The starting design is a nanobody that the model places against a bacterial pyridoxamine 5'-phosphate oxidase N-terminal domain-containing protein, with all three CDR loops in contact. Every structure and outcome here is a prediction, and nothing has been measured in an assay.

Target sequence: MAPGWAWIEKELWCATYEATDKVAQLRKVPYAEYCFCNKDGLHVRIAGGCTISSDNADKLRLYEANAGLKDHIDDPALPEYVVIRLKPESIRLMNPPDLAYQNIKPE

Starting nanobody sequence: EVQLVESGGGLVQTGDSLRLSCAASGSNVDVLPVAWFRQAPGKQRELVARVSASGYTRYADFAKVRFTISRDTAKQTVYLQMSSLRPEDTAVYYCAVDYDFGYYWGQGTQVTVSS

Backbone model:
Amino acid sequence: MAPGWAWIEKELWCATYEATDKVAQLRKVPYAEYCFCNKDGLHVRIAGGCTISSDNADKLRLYEANAGLKDHIDDPALPEYVVIRLKPESIRLMNPPDLAYQNIKPE
Amino acid sequence: EVQLVESGGGLVQTGDSLRLSCAASGSNVDVLPVAWFRQAPGKQRELVARVSASGYTRYADFAKVRFTISRDTAKQTVYLQMSSLRPEDTAVYYCAVDYDFGYYWGQGTQVTVSS
Repeated sequence: MAPGWAWIEKELWCATYEATDKVAQLRKVPYAEYCFCNKDGLHVRIAGGCTISSDNADKLRLYEANAGLKDHIDDPALPEYVVIRLKPESIRLMNPPDLAYQNIKPE
Repeated sequence: EVQLVESGGGLVQTGDSLRLSCAASGSNVDVLPVAWFRQAPGKQRELVARVSASGYTRYADFAKVRFTISRDTAKQTVYLQMSSLRPEDTAVYYCAVDYDFGYYWGQGTQVTVSS
């Protein structure tokens, strides 16, 4: 799953390295689905169109919003650090007792 | 698959120098951050030095003066040059590559510094 993420202005922003296969794939097909699972087994799947930002303002904003990034990104201005910005088009929830996804309209 | 091969460890005397090598193979490892960690008996694994894809370096306080991390992109190899070694530097040294915020670890190489 995507460590180094935050919700920023109704988008899911995820830090990554430019040199990953994930980024190469997204530059070709700019659509992704992220899955989050909490300790109680709740699954959240967030899907939508993506852009990849190298803008230093975006990079700094995410860097400050997620303290864990300091373990992996020594300077938020480094060129290898980029931000995936996902605009949600669907959000699905699965609660293990229900064993069914529920659609939630993004706001 | 990422593969890491450490070399250069061994038994040395206090004050000696030693150069560890980490040869990395796999997709894009030469453009990812690489770090050296160490683990002494009974202690937690700790960062020694890290070099980013663009060459930015970071050192633990104990390593700042005596150790140098460097990358040879032509050989896909990262080095840890250790100088003025002390008995407290005795540890297993691990090379690790940071692939999308997860470390892939080598098997480690033992460094033992006798007094």

Numbering runs sequentially along each chain, without an antibody scheme, and all mutations are in the binder. In CDR3, F101 lies between a target strand (A15, T16, Y17) and target L69, H72 and I73. Nearby, binder D98 hydrogen-bonds to target Y17 and H72, and binder D100 forms a salt bridge with target K22. CDR1 rests on target Y17 and A19, while CDR2 faces the acidic target residues D74 and E80.

Trial 1 combines L32D in CDR1 with D100S and F101M in CDR3. L32 rests on target Y17, D100 touches target T16, T20 and K22, and F101 fills the largely hydrophobic patch around target Y17 and I73. Computed binding goes down, and the model cannot place the binder reliably. Removing a salt bridge or putting a charge beside an aromatic ring could be costly, but the effects cannot be separated.

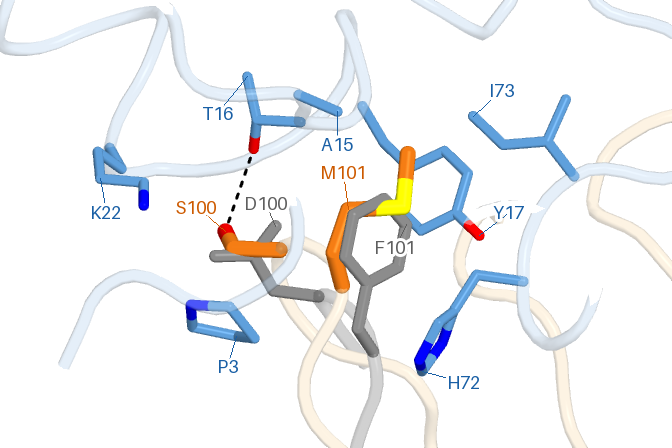
F101M and D100S near target T16, Y17, K22 and H72, with old side chains in gray, new ones in orange and target residues in blue. Dashes in these pictures mark polar contacts in a single prediction; the text counts only contacts that most of the models share.

Trial 2 makes S54P in CDR2, replacing a serine that hydrogen-bonds to target E80. Computed binding holds about level, and the starting design remains the current lead. Proline leans against target E80 but has no hydroxyl to offer, which suggests that the serine's bond is dispensable.

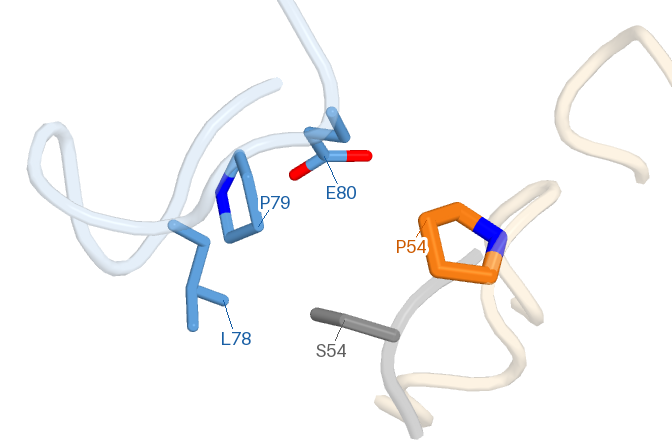
S54P beside target L78, P79 and E80.

Trial 3, F101Y, adds a hydroxyl to the CDR3 ring that contacts target P3, A15, T16, Y17, L69, H72 and I73. The design is less likely to bind, by the model. Tyrosine keeps most of these neighbors and hydrogen-bonds to the backbone of target T16, but loses target P3. The new bond may not repay the cost of burying a polar group in a mostly nonpolar site.

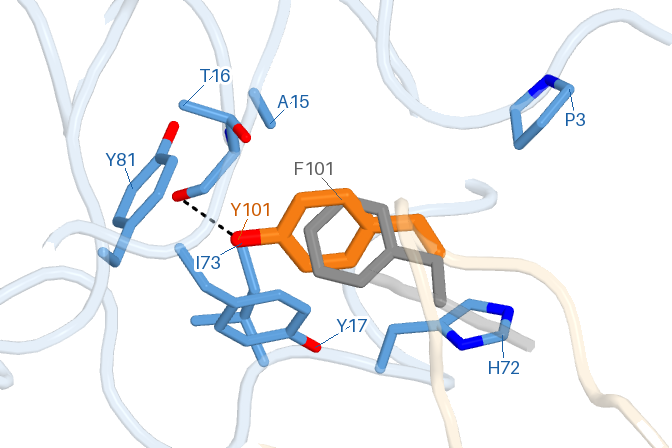
F101Y among target P3, A15, T16, Y17, H72 and I73.

Trial 4 joins S52T and S54R in CDR2 with F101M in CDR3. Both serines hydrogen-bond to target E80, and F101 occupies the hydrophobic patch. Computed binding goes up, and this design becomes the current lead.

T52 keeps the bond to target E80, while R54 lies along target P79 and E80 and bonds to E80 through its own backbone. M101 retains the ring's neighbors, reaches target G4 and makes a backbone hydrogen bond to target H72. In CDR1, N28 picks up target T20 and D21. A flexible methionine may fit the patch well, and arginine suits an acidic surface, but no single mutation can take the credit.

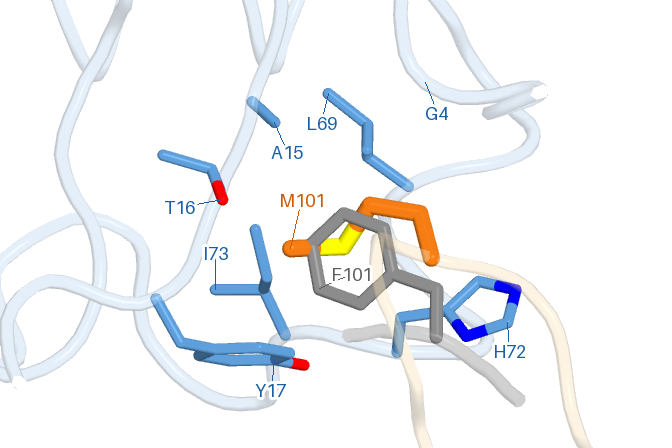
F101M among target G4, A15, T16, Y17, L69, H72 and I73.

In trial 5, Y56G and R58Y in CDR2 accompany D98E in CDR3. Y56 lies against target D74 and L78, R58 touches target D74, and D98 hydrogen-bonds to target Y17 and H72. Computed binding drops sharply, and no dependable pose emerges. Glycine removes an aromatic surface, and the longer glutamate may overshoot the aspartate's partners, though neither is tested alone.

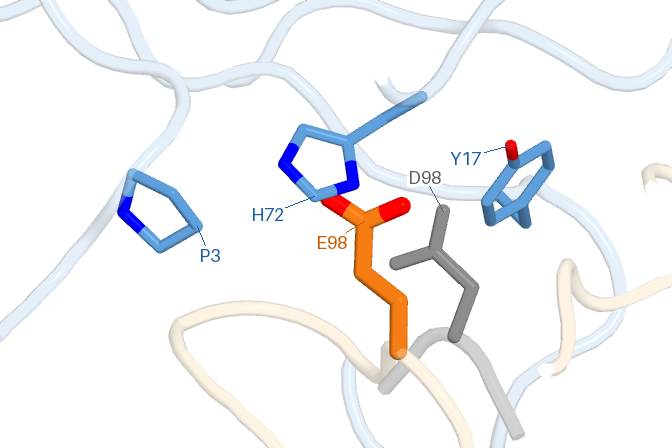
D98E near target P3, Y17 and H72.

Trial 6 tests D100Y alone, at the CDR3 aspartate that hydrogen-bonds to target T16 and pairs with target K22. By the model, the design is far less likely to bind. Tyrosine rests against the lysine, but both polar interactions are gone. This site appears to need a small, negatively charged acceptor more than extra surface.

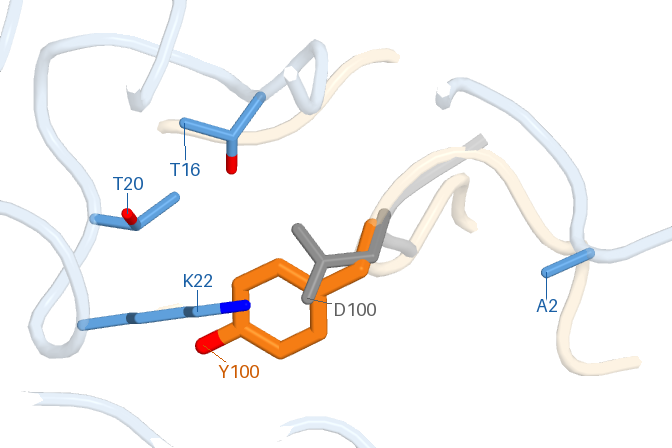
D100Y near target T16, T20 and K22.

Trial 7 makes S27Y in CDR1, where the serine only grazes target D21. Computed binding falls. The tyrosine finds no lasting partner, while binder N28 loses target T20 and D21, and binder V31 loses target T20. The bulky ring may disturb the loop without contributing anything itself.

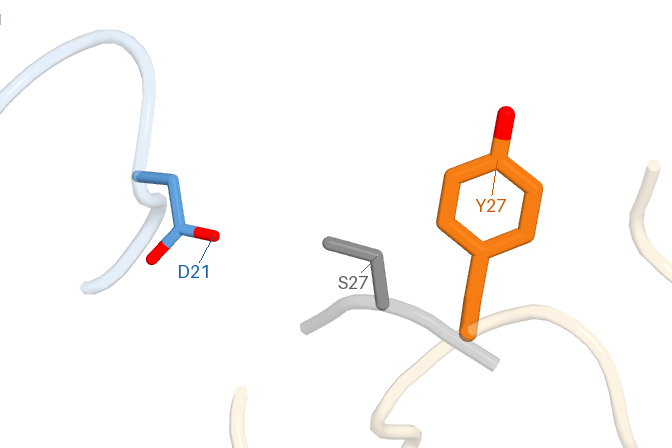
S27Y near target D21.

Trial 8, M101I, replaces the CDR3 methionine that spans the hydrophobic patch from target P3 and G4 to L69 and I73. Computed binding goes down steeply. Isoleucine still touches target A15, Y17, H72 and I73, but loses P3, G4, T16, L69 and the backbone bond to H72. Hydrophobicity alone seems insufficient, since a shorter side chain that branches near the backbone probably cannot fill the same space.

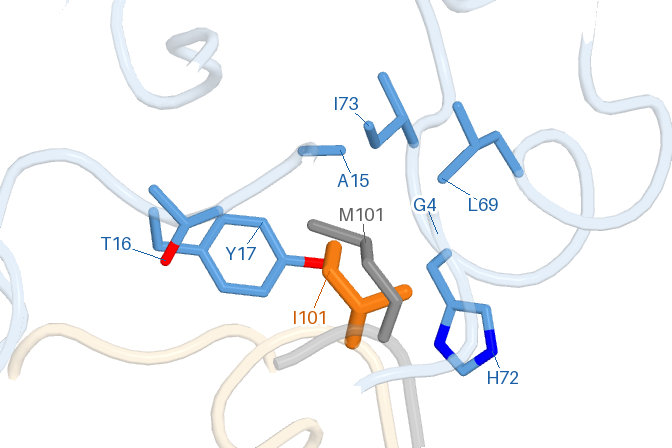
M101I among target G4, A15, T16, Y17, L69, H72 and I73.

Trial 9 introduces L32P in CDR1, where leucine sits against target Y17. The model rates this design less likely to bind. Proline makes no stable contact, binder N28 loses its target partners, and binder D30 comes close to target D21, a charge of the same sign. Proline's rigid backbone probably reshapes the loop.

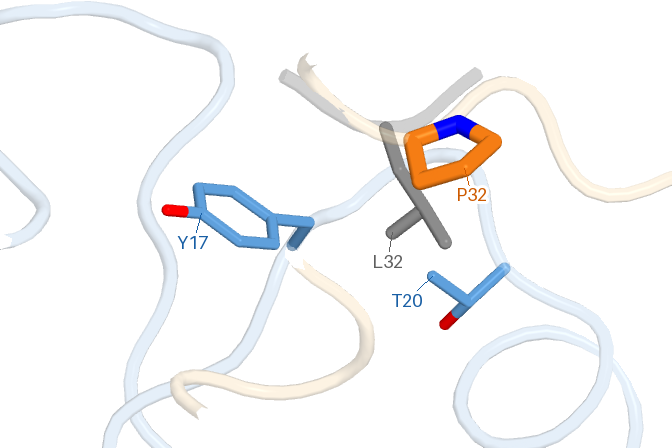
L32P near target Y17 and T20.

Trial 10 is D98V, at the CDR3 aspartate that both touches and hydrogen-bonds to target Y17 and H72. There is a large drop in computed binding. Valine touches the same rings but can bond to neither, and binder D100 also loses its bond to target T16. As valine is similar in size to aspartate, the missing polar chemistry is the likely cause.

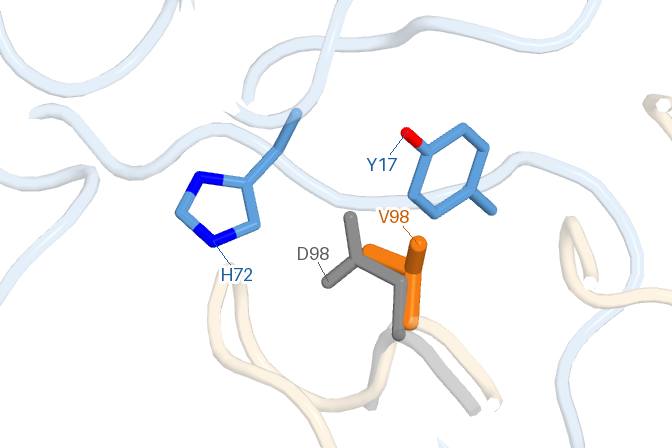
D98V beside target Y17 and H72.

Trial 11 combines P33A in CDR1 with M101L and G102R in CDR3. P33 rests on target Y17, M101 fills the hydrophobic patch, and G102 brushes target P3 and H72. Computed binding declines. Alanine loses steady contact, and leucine keeps the backbone bond to target H72 but covers less of the patch. Arginine reaches target P3 and the backbone of target M1, which apparently does not offset the losses.

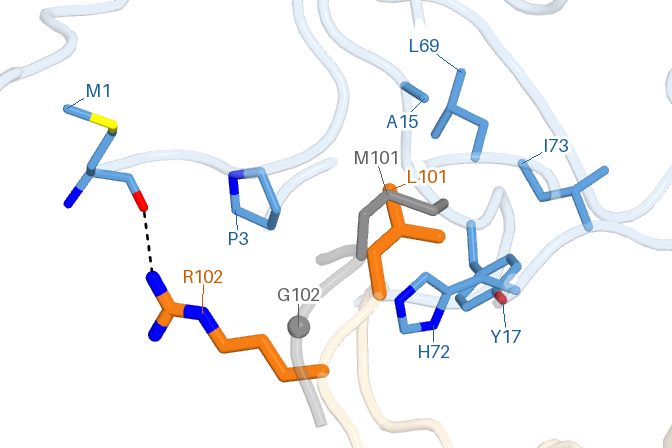
M101L and G102R near target M1, P3, A15, Y17, H72 and I73.

Trial 12 makes G102D alone, at the CDR3 glycine in glancing contact with target P3 and H72. The design is more likely to bind, by the model, and becomes the current lead. Aspartate merely skims target H72, so the contacts do not explain the gain. It may steady the loop by replacing a flexible glycine.

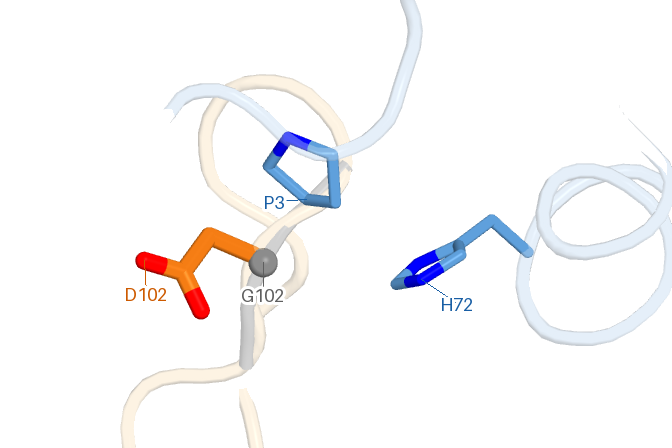
G102D near target P3 and H72.

Trial 13, S27A, changes a CDR1 serine that has no consistent target contact in the current lead. Computed binding stays about the same, and the serine is kept. Alanine also makes no steady contact. Binder N28 loses its hold on target T20 and the D21 backbone without apparent cost, so that loss alone probably does not explain the S27Y result.

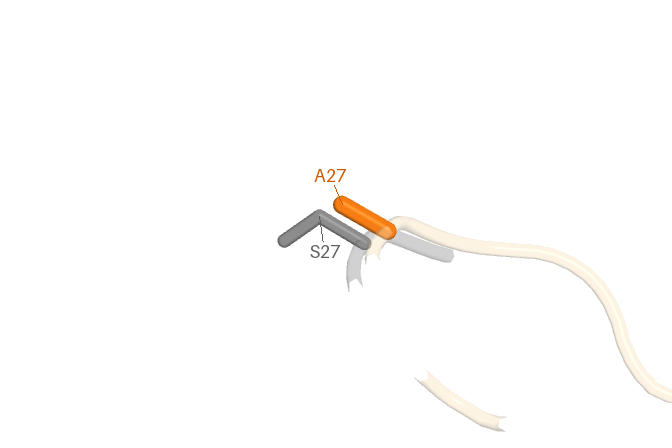
S27A, with no target residue close enough to be drawn.

Trial 14 brings together P33Q in CDR1, R54T in CDR2 and D102Y in CDR3. P33 touches target Y17, R54 lies along target P79 and E80 and by now forms a salt bridge with target E18, and D102 skims target H72. Computed binding goes down. Glutamine trades target Y17 for a bond to the backbone of target H72, threonine bonds to target E80 but loses the salt bridge, and tyrosine adds no contact. Any of the three could be responsible.

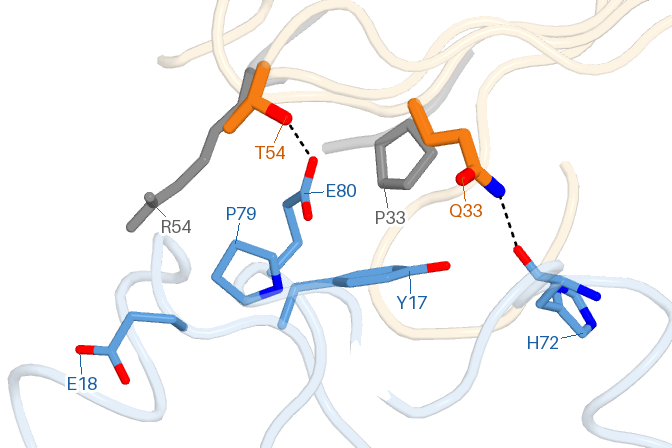
R54T and P33Q near target Y17, E18, H72, P79 and E80.

Trial 15 makes R58G in CDR2. This arginine, which forms a salt bridge with target D74 in the starting design, only leans on it in the current lead. Computed binding rises, and the mutation is carried forward. Glycine hardly touches the target, but binder L32, T52 and D100 gain contact with target T20, L78 and T16, respectively. Removing a long side chain that no longer makes its salt bridge may let the rest of the binder settle closer.

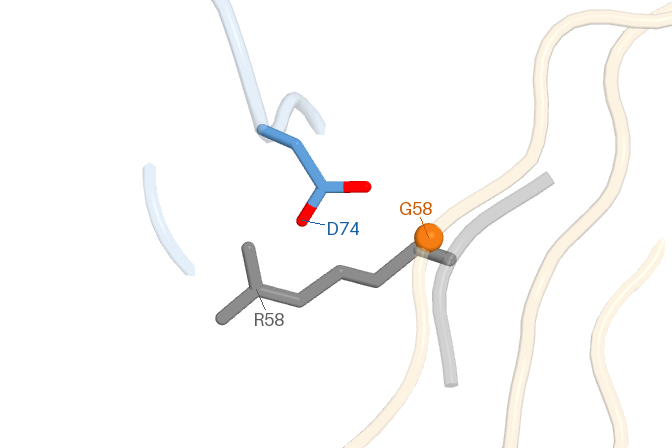
R58G near target D74.

Trial 16 tries N28H in CDR1, where asparagine touches target T20 and D21 and hydrogen-bonds to the D21 backbone. By the model, binding becomes less likely. Histidine still bonds to target D21, but it loses target T20, as do binder V31 and L32, and L32 also leaves target Y17. The larger ring may hold the loop away from the surface.

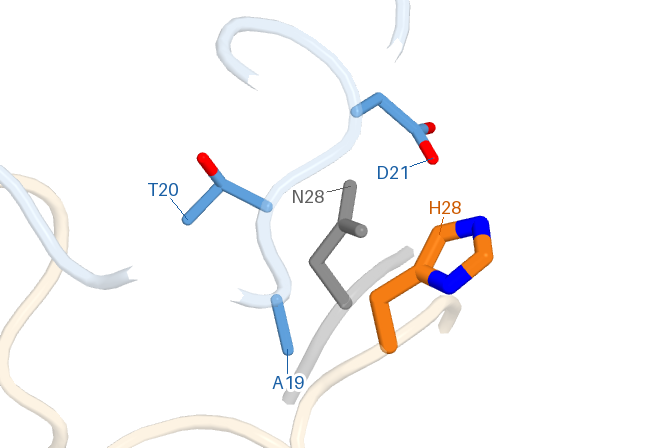
N28H beside target A19, T20 and D21.

Trial 17 is S27D, at the CDR1 serine that now brushes target D21. Computed binding is essentially unchanged, and the current lead stands. Aspartate makes no lasting contact, so it presumably avoids the like charge on target D21. Taken with alanine and tyrosine, this suggests an exposed position that tolerates small side chains better than bulky ones.

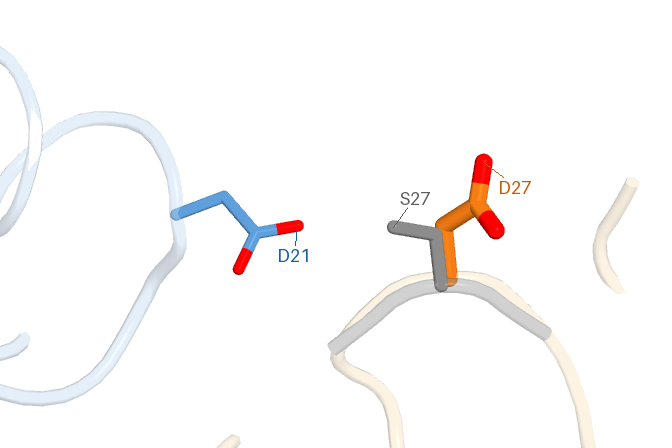
S27D near target D21.

Trial 18 combines V31T in CDR1, R54N in CDR2 and D100Y in CDR3. V31 rests on target A19 and T20, R54 engages target E18 and E80, and D100 holds target T16 and K22. The design is far less likely to bind, by the model, which finds no trustworthy pose. The mutations remove the binder's charge from the salt bridges to target E18 and K22. D100Y causes a large drop by itself in trial 6 and could be enough here.

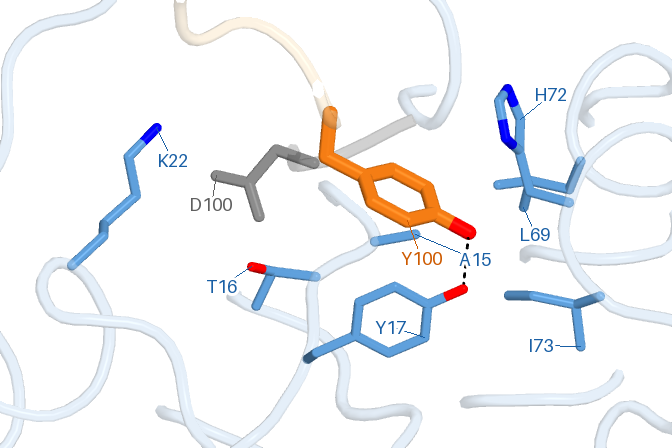
D100Y near target A15, T16, Y17, K22 and H72.

Trial 19 makes V31G in CDR1, Y56N in CDR2 and M101F in CDR3. V31 touches target A19 and T20, Y56 covers target L78 and P79, and M101 sits in the hydrophobic patch. Computed binding falls a long way. Glycine only grazes target Y17 and A19, and asparagine keeps target L78 but loses P79. Phenylalanine fills the patch without the backbone bond to target H72. Lost nonpolar contact in CDR1 and CDR2 may contribute, so the drop cannot be assigned to the phenylalanine.

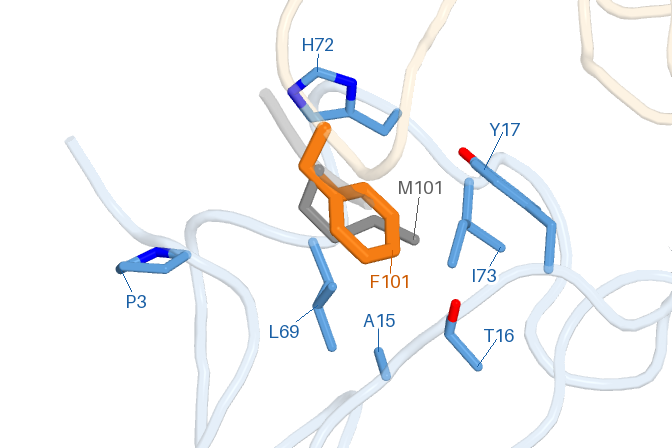
M101F among target P3, A15, T16, Y17, L69, H72 and I73.

The best design overall comes from trial 15 and carries S52T, S54R, R58G, F101M and G102D. The model is confident of its interface and rates it far more likely to bind than the starting design.

Final nanobody sequence: EVQLVESGGGLVQTGDSLRLSCAASGSNVDVLPVAWFRQAPGKQRELVARVTARGYTGYADFAKVRFTISRDTAKQTVYLQMSSLRPEDTAVYYCAVDYDMDYYWGQGTQVTVSS

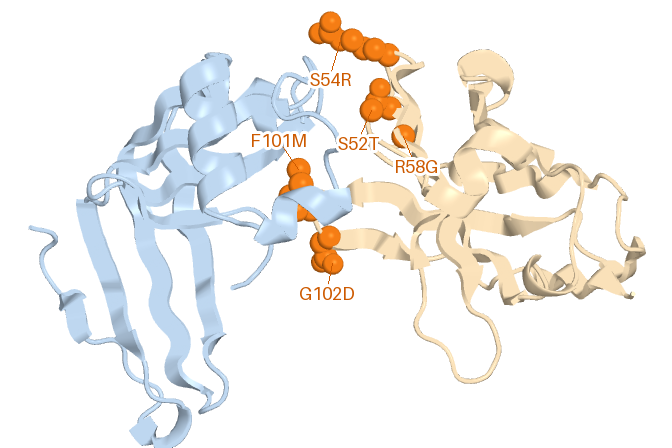
The whole final complex, with the target in pale blue, the binder in pale orange and the side chains that differ from the start as orange spheres.

For this target, the predictions favor a CDR3 that pairs a long nonpolar side chain with well-placed acids. Binder position 101 needs to fill the patch formed by target A15, Y17, L69, H72 and I73. Methionine does so in the best design and phenylalanine also fits, whereas isoleucine and tyrosine each lower computed binding. Aspartate is favored at binder position 98, for hydrogen bonds to target Y17 and H72, and at position 100, for target T16 and K22. Replacing the first with valine or the second with tyrosine carries a large predicted cost. Aspartate is also preferred to glycine at binder position 102, although it hardly touches the target.

In CDR2, the favored design uses R50, left unmutated throughout, against target D74, and T52 and R54 against target E80 and E18. Y56 covers target L78 and P79, and glycine does better than arginine at binder position 58. In CDR1, the predictions favor keeping N28 beside target T20 and D21, with the nonpolar V31, L32 and P33 over target Y17, A19 and T20. They argue against tyrosine at binder position 27, histidine at 28 and proline at 32, each of which appears to loosen that loop's fit.